# Nanobody substitutions against a DUF1476 protein

The target is a DUF1476 domain-containing protein from Alphaproteobacteria.

Target sequence: MTTFDDRKNAFEKKYAHDEEMLFKAVARRNRLVGLWAAELLGKSGSEADAYAKEIVLADLKLPGPDDVIERLEADLGARADAATIRAKLDELLPVAKAQLIAELDDQEG

Starting nanobody, numbered sequentially along the chain: QVQLVESGGGMVQPGGSLRLSCAASGFTLSDYSMSWVRRAPGKGPEWVSYIDSESPKILYADSVKGRFTISRDNAKNTLYLQMNSLKPEDTALYYCARHDDEAFFLLYWGQGTQVTVSS

A model of the two together, with the target as the first chain:
């Protein structure tokens, strides 16, 4: 039998975990779009990884994707416009969520 | 096994200071980029600060810049967050988090330490 405090704490943990999962999915999406942009810029290996890291860090500072889009617009120039970048972000979010869920299922014990 | 244990939280009045600690075990702290993340009541996680593993790069959220200072002591395998000029808006559960370079996921979080700023 759970006490009232136990039920409240479990409920708060569940919602916090869901929000933590979304936070992680957005960070992964930003890494994926960074790798996509790095390829357009001709970067590979550790250079591509470093670029993707900077894209993730750019989004951490402010809520929403506007800083990521602005950074990618500046970097990509004629290689992609804002509409293309936004479409790629929308495409990659479900990919990032699926990858995260798959990784969490591997940790199930 | 990787473990992060936060401590140093408490209740303070607005304008007060606290120093949070994050003791790391199961890995060498200096090998990994680290962050502080906080969660206010009823809100999702908010990134607070970042310290890079390989460079002198340190970042802060605009809401804490100039008031908070991230640092680490590699000999003690411990990460710190000095919080000055605390505001009611800083009330939150504070976690330290280790970055996984391959995925940049904040994969390992501690249990958190509560900071409450109220008059």
């Amino acid at each position: 039998m759970t006490t009232f405090d136990d039920r409240k704490n479990a409920f708060e943990k569940k919602y916090a975990h869901d929000e933590e999962m979304l936070f992680k999915a957005v960070a992964r999406r930003n890494r994926l779009v960074g790798l996509w942009a790095a390829e357009l810029l001709g970067k590979s290996g550790s250079e591509a990884d470093a670029y993707a890291k900077e894209i993730v860090l750019a989004d951490l500072k402010l809520p929403g994707p506007d800083d990521v889009i602005e950074r990618l617009e500046a970097d990509l120039g004629a290689r992609a416009d804002a509409a293309t970048i936004r479409a790629k972000l929308d495409e990659l979010l479900p990919v990032a969520k699926a990858q995260l869920i798959a990784e969490l299922d591997d940790q199930e014990g | 096994q990787v473990q992060l244990v936060e401590s140093g939280g408490g209740m303070v009045q607005p304008g007060g200071s606290l120093r949070l600690s994050c003791a790391a075990s199961g890995f060498t702290l200096s090998d990994y980029s680290m962050s502080w993340v906080r969660r206010a009541p009823g809100k999702g996680p908010e990134w607070v600060s970042y310290i890079d593993s390989e460079s002198p790069k340190i970042l802060y959220a605009d809401s804490v810049k100039g008031r908070f200072t991230i640092s680490r002591d590699n000999a003690k395998n411990t990460l710190y967050l000095q919080m000055n000029s605390l505001k009611p808006e800083d009330t939150a559960l504070y976690y330290c988090a280790r970055h996984d370079d391959e995925a940049f996921f904040l994969l390992y979080w501690g249990q958190g330490t509560q900071v409450t700023v109220s008059s």

Every structure and binding effect described here is a computational prediction, not a measurement.

## The CDR3 loop and the CDR2 patch

What does E102Q do, given that the binder's Glu102 hydrogen-bonds through its backbone to target Arg31?

The variant is expected to be about as strong a binder as the start, which remains the current lead. Gln102 only grazes Arg31. The tie suggests that negative charge matters little at this position.

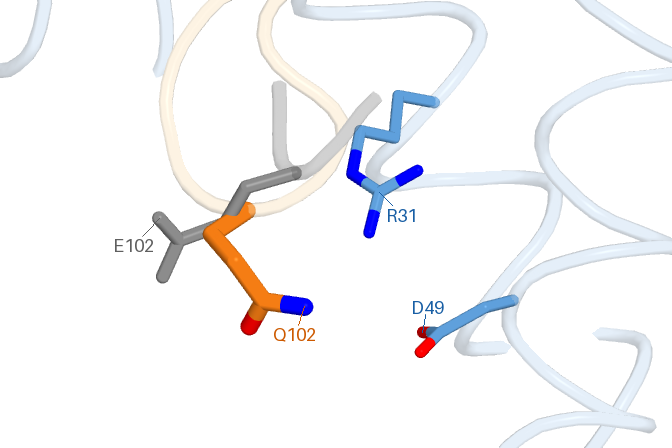
E102Q near target Arg31 and Asp49, with the old side chain gray, the new one orange and target residues blue. Here and below, any dashes link polar atoms that lie close in one sampled model; the discussion ignores those that don't recur across predictions.

Binder Ala103 lightly touches target Arg28 and Arg31, and binder Phe105 brushes Arg28. What follows from A103Q with F105R?

A weaker binder is expected. The variant cannot be placed reliably on the target, so its contacts are unknown. Another arginine near the target's own may be repelled, but neither substitution is tested alone.

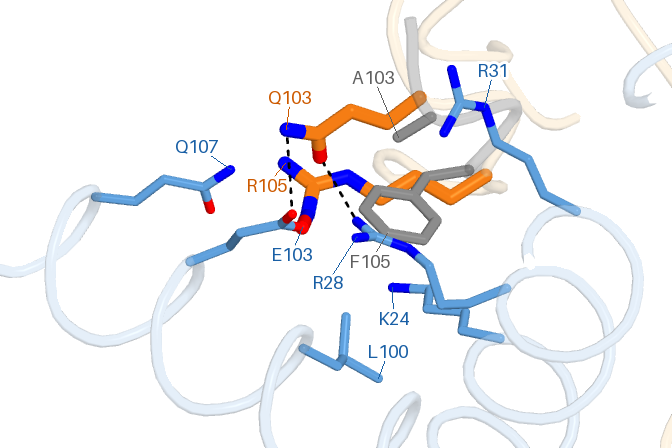
F105R and A103Q with target Lys24, Arg28, Arg31 and Glu103.

How do D52W, F104V and L106W fare together, when Asp52 forms a salt bridge with target Lys53, Phe104 grazes target Arg31 and Leu106 rests against target Phe23?

This combination is expected to be a weaker binder, and no dependable binding arrangement emerges. Removing the charge partner of Lys53 is one plausible cost, and fitting in two bulky tryptophans is another.

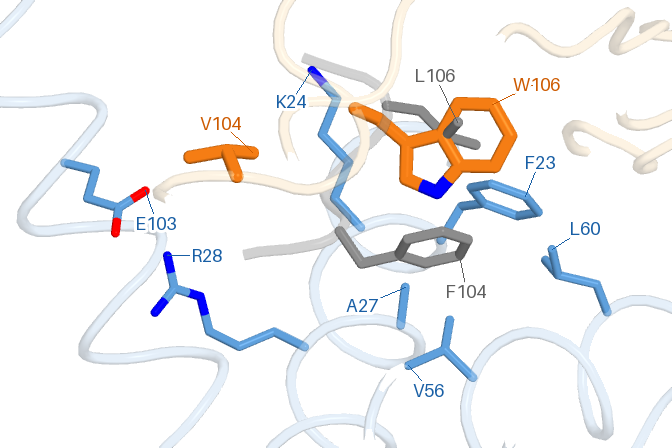
F104V and L106W, overlaid on the earlier design's pose, with target Phe23, Lys24, Arg28 and Leu60.

The binder's Tyr50 hydrogen-bonds to target Lys53 and lies against target Leu57. What is the effect of Y50Q?

The substitution is expected to give a weaker binder, whose position on the target is uncertain. Glutamine can still form hydrogen bonds, so the loss may reflect tyrosine's longer reach and the flat surface it offers Leu57.

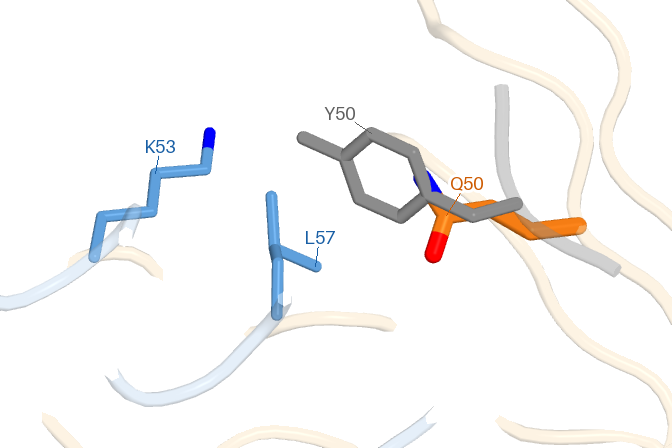
Y50Q with target Lys53 and Leu57.

## CDR3 and the helices around target Arg28

What happens with A103R, which replaces an alanine in light contact with target Arg28 and Arg31?

This variant is expected to be a stronger binder and becomes the current lead. Binder Arg103 makes a backbone hydrogen bond to Arg28 and a salt bridge with target Glu103. Its long, positive side chain probably helps by reaching a partner that alanine cannot.

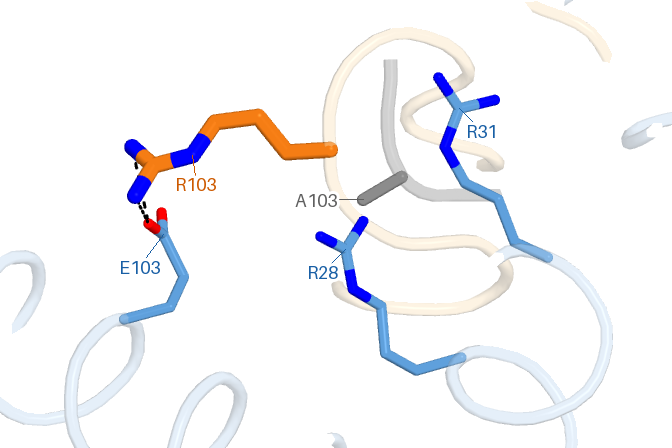
A103R with target Arg28, Arg31 and Glu103.

In the current lead, His99 grazes target Leu60, Phe104 lies against target Arg28, Gln99, Leu100 and Glu103, and Leu106 meets target Phe23. What comes of H99F, F104G and L106H?

A much stronger binder is expected, and all three substitutions are carried forward. Phe99 sits against target Lys53 and Val56, while Gly104 and His106 make only glancing contacts. Binder Phe105 gains contact with target Lys24, although binder Leu107 and Tyr108 lose hydrogen bonds to target Lys24 and Gln107, respectively. The new ring may add hydrophobic burial while glycine lets the loop resettle, but the credit cannot be divided.

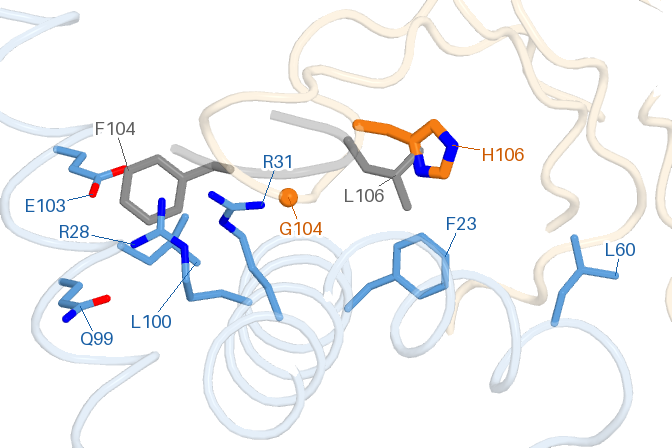
F104G and L106H with target Phe23, Arg28, Gln99, Leu100 and Glu103.

Binder Arg103 bonds to target Arg28 through its backbone and pairs with target Glu103. What does the charge reversal R103E do?

It is expected to make a much weaker binder. The new glutamate holds no lasting contact. Binder Phe105 shifts from target Lys24 and Leu100 to Ala27 and Val56, and binder Gly44 loses its backbone hydrogen bond to target Glu19. Repulsion from the target's Glu103 plausibly displaces the loop.

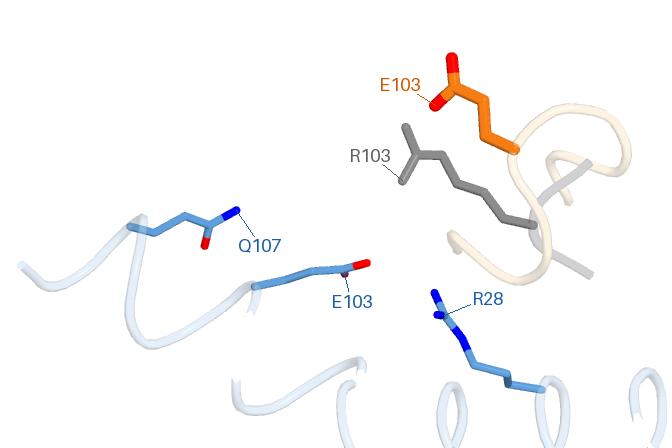
R103E with target Arg28, Glu103 and Gln107.

What about L59Y with R103Y, replacing a CDR2 leucine that lies on target Leu57 and Leu60 and the arginine paired with target Glu103?

Compared with the current lead, this is expected to be a far weaker binder. Tyr59 keeps only Leu60. Tyr103 retains the backbone bond to target Arg28 and leans on Glu103 without a salt bridge. Either the reduced leucine contact or the missing charge could be responsible.

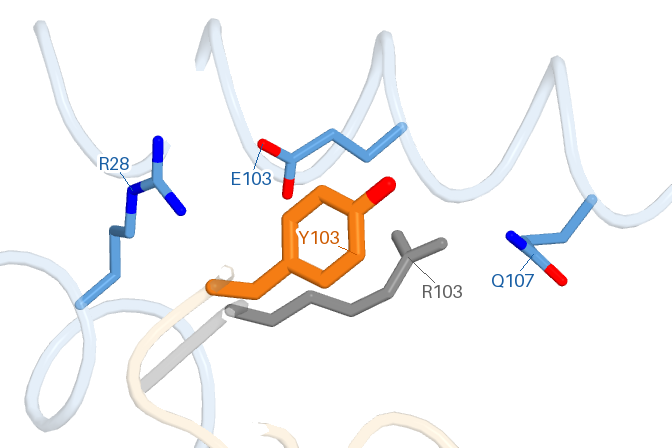
R103Y with target Arg28, Glu103 and Gln107.

Binder Phe99 contacts target Lys53 and Val56, Arg103 engages target Arg28 and Glu103, and Phe105 covers target Lys24, Arg28 and Leu100. How does a variant with F99Y, R103N and F105S compare?

It is expected to be a weaker binder. Tyr99 keeps only Lys53, and Ser105 only Lys24. Asn103 hydrogen-bonds to both of the arginine's partners, and binder Leu107 regains its backbone bond to Lys24. These polar contacts apparently do not repay the lost packing and charge.

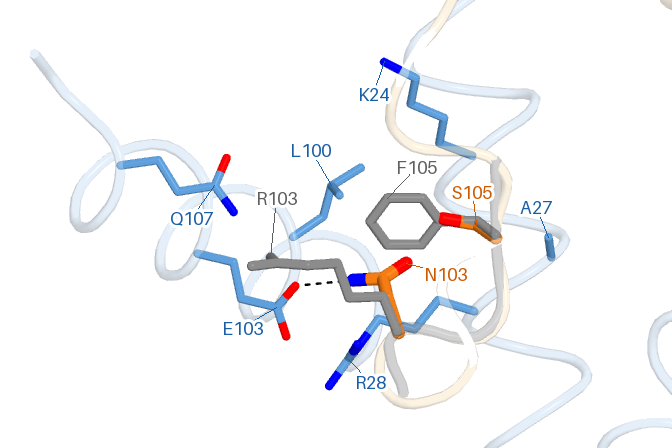
R103N and F105S with target Lys24, Arg28, Leu100 and Glu103.

What results from R103T with G104F, where Arg103 pairs with target Glu103 and Gly104 skims target Ala27, Arg28, Arg31 and Val56?

The expectation is a much weaker binder. Phe104 settles against target Arg31, Ala52, Lys53 and Val56, but Thr103 merely brushes Arg28. The added packing may fail to offset the lost arginine, or the ring may itself distort the loop.

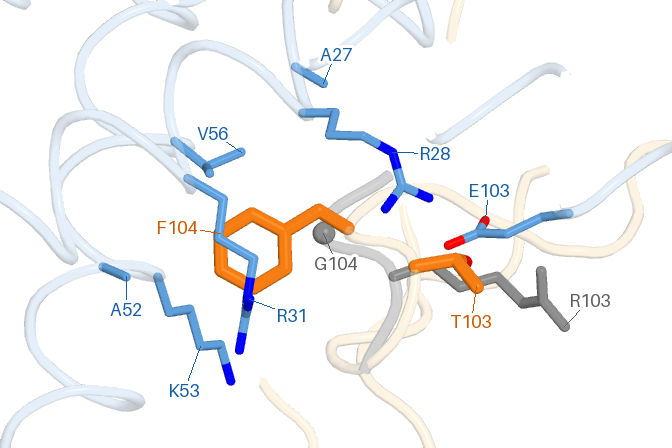
G104F and R103T with target Arg28, Arg31, Ala52, Lys53, Val56 and Glu103.

Binder Phe105 rests on target Lys24, Arg28 and Leu100, while binder Leu107 just reaches target Lys24 and Leu104. What do F105Q and L107I bring?

Together they are expected to yield a weaker binder. Gln105 hydrogen-bonds to Arg28, and Ile107 has no persistent partner. Binder Arg103 now lies near the like-charged Arg28, while binder Phe99 and Trp109 lose contact with target Lys53 and Glu20, respectively. As with serine, losing the ring at 105 may leave the loop poorly seated.

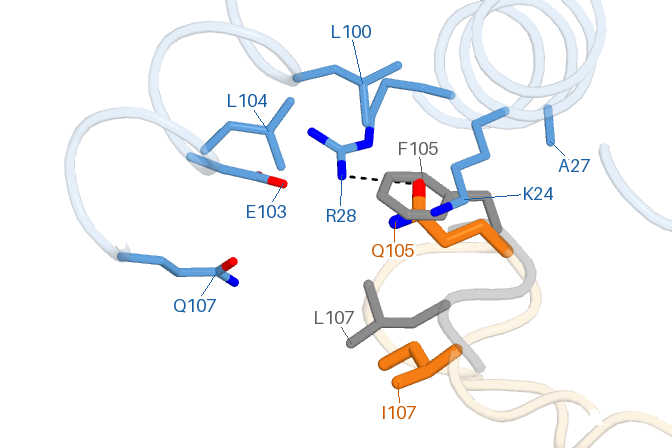
F105Q and L107I with target Lys24, Arg28, Leu100 and Leu104.

## The surfaces around target Leu57 and Phe23

How do Y50R, L59K and R103K fare, given that Tyr50 contacts target Lys53 and Leu57, Leu59 contacts target Leu57 and Leu60, and Arg103 pairs with target Glu103?

A far weaker binder is expected, with no trustworthy placement from which to read contacts. The CDR2 substitutions put positive charges by a leucine patch and Lys53, which is probably unfavorable. Whether lysine alone could serve at binder position 103 remains open.

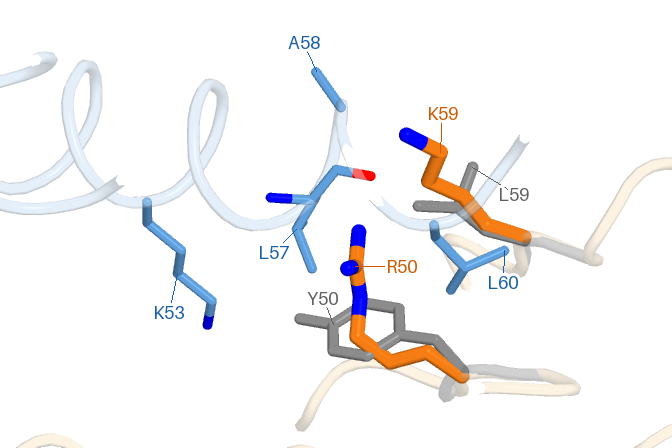
Y50R and L59K, overlaid on the earlier design's pose, with target Lys53, Leu57, Ala58 and Leu60.

The binder's His106 makes faint contact with target Phe23 and Lys24. What does H106F change?

The variant is expected to be a much weaker binder, even though Phe106 now lies against Phe23. The contacts do not explain this result, a reminder that a new aromatic contact need not improve a design.

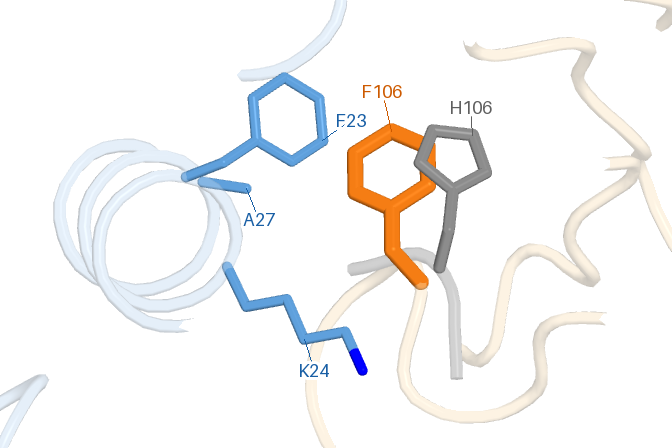
H106F with target Phe23, Lys24 and Ala27.

What if H106F, at that lightly touching histidine, comes with S55G and K57R, where Ser55 has no stable target contact and Lys57 forms a salt bridge with target Glu54?

Again a much weaker binder is expected. Arg57 preserves the bridge, and Phe106 meets target Phe23 and Leu60. Binder Phe105 slides from target Lys24 to Ala27 and Val56, while binder Asp101 and Arg103 lose their salt bridges to target Lys53 and Glu103. H106F could account for the decline, given its effect alone.

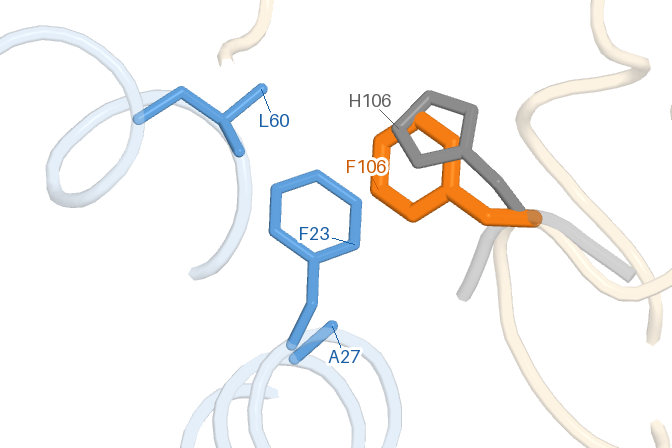
H106F with target Phe23, Ala27 and Leu60.

## CDR3 between target Lys53 and Glu103

Binder Asp101 forms a salt bridge with target Lys53, and binder Phe105 sits on target Lys24, Arg28 and Leu100. What follows from D101A with F105Y?

The pair is expected to make a stronger binder, which becomes the current lead. Ala101 hydrogen-bonds through its backbone to target Arg31. Tyr105 keeps Lys24 and Leu100 and adds a hydrogen bond to target Glu103, against which binder Arg103 now packs without a salt bridge. The new hydrogen bonds may outweigh the lost charge pairs, though neither substitution is isolated.

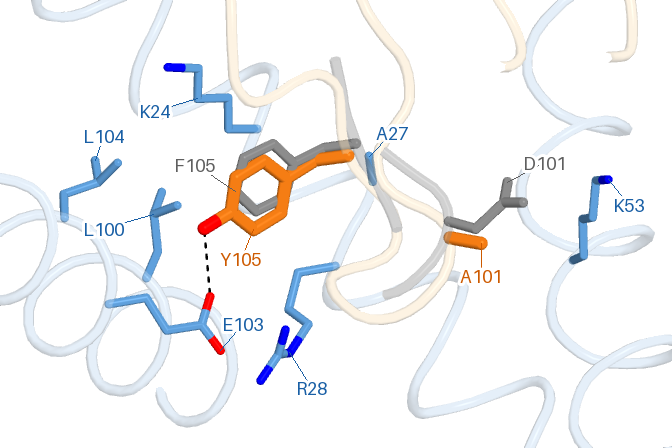
F105Y and D101A with target Lys24, Arg28, Lys53, Leu100 and Glu103.

What do P56K and R103T do, when Pro56 has no regular target partner and Arg103 bonds to target Arg28 through its backbone while lying along target Glu103 and Gln107?

This variant is expected to be a much weaker binder, and its placement is unresolved. Both variants carrying Thr103 fare poorly, which suggests that threonine is too short to replace arginine, although each includes another substitution.

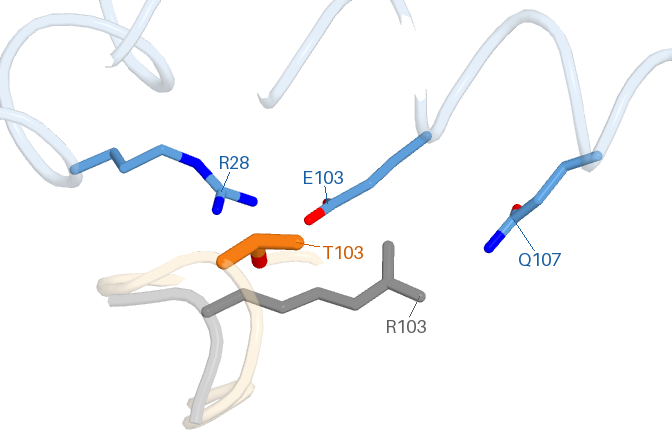
R103T with target Arg28, Glu103 and Gln107.

## The whole interface

The best design carries H99F, D101A, A103R, F104G, F105Y and L106H, and is expected to be a much stronger binder than the start, with a confidently modelled interface.

Its sequence: QVQLVESGGGMVQPGGSLRLSCAASGFTLSDYSMSWVRRAPGKGPEWVSYIDSESPKILYADSVKGRFTISRDNAKNTLYLQMNSLKPEDTALYYCARFDAERGYHLYWGQGTQVTVSS

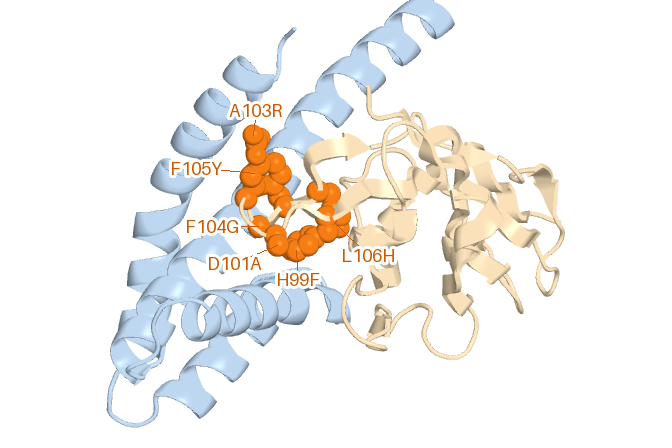
The final complex, with the target pale blue, the binder pale orange and side chains that differ from the start as orange spheres.

In CDR3, the predictions favor arginine at binder position 103, reaching target Glu103 and Gln107. Its length may matter alongside its charge, since the best design lacks the salt bridge. They also favor Tyr105 against target Lys24 and Leu100, Phe99 against target Lys53 and Val56, and small residues at 101 and 104, though these preferences come from combined substitutions. At 106, histidine is clearly preferred to phenylalanine.

In CDR2, the favored design keeps Tyr50 and Leu59 on the target's Leu57 and Leu60 patch, with Asp52 and Lys57 pairing with target Lys53 and Glu54. The binder's framework residues Val37, Pro45, Trp47 and Trp109, which were never varied, surround target Phe23 with hydrophobic surface.

The predictions argue most directly against giving the binder glutamate at 103, phenylalanine at 106 or glutamine at 50. Less directly, they disfavor other replacements for Arg103, removing the ring at 105, and placing positive charges on the target's leucine patch.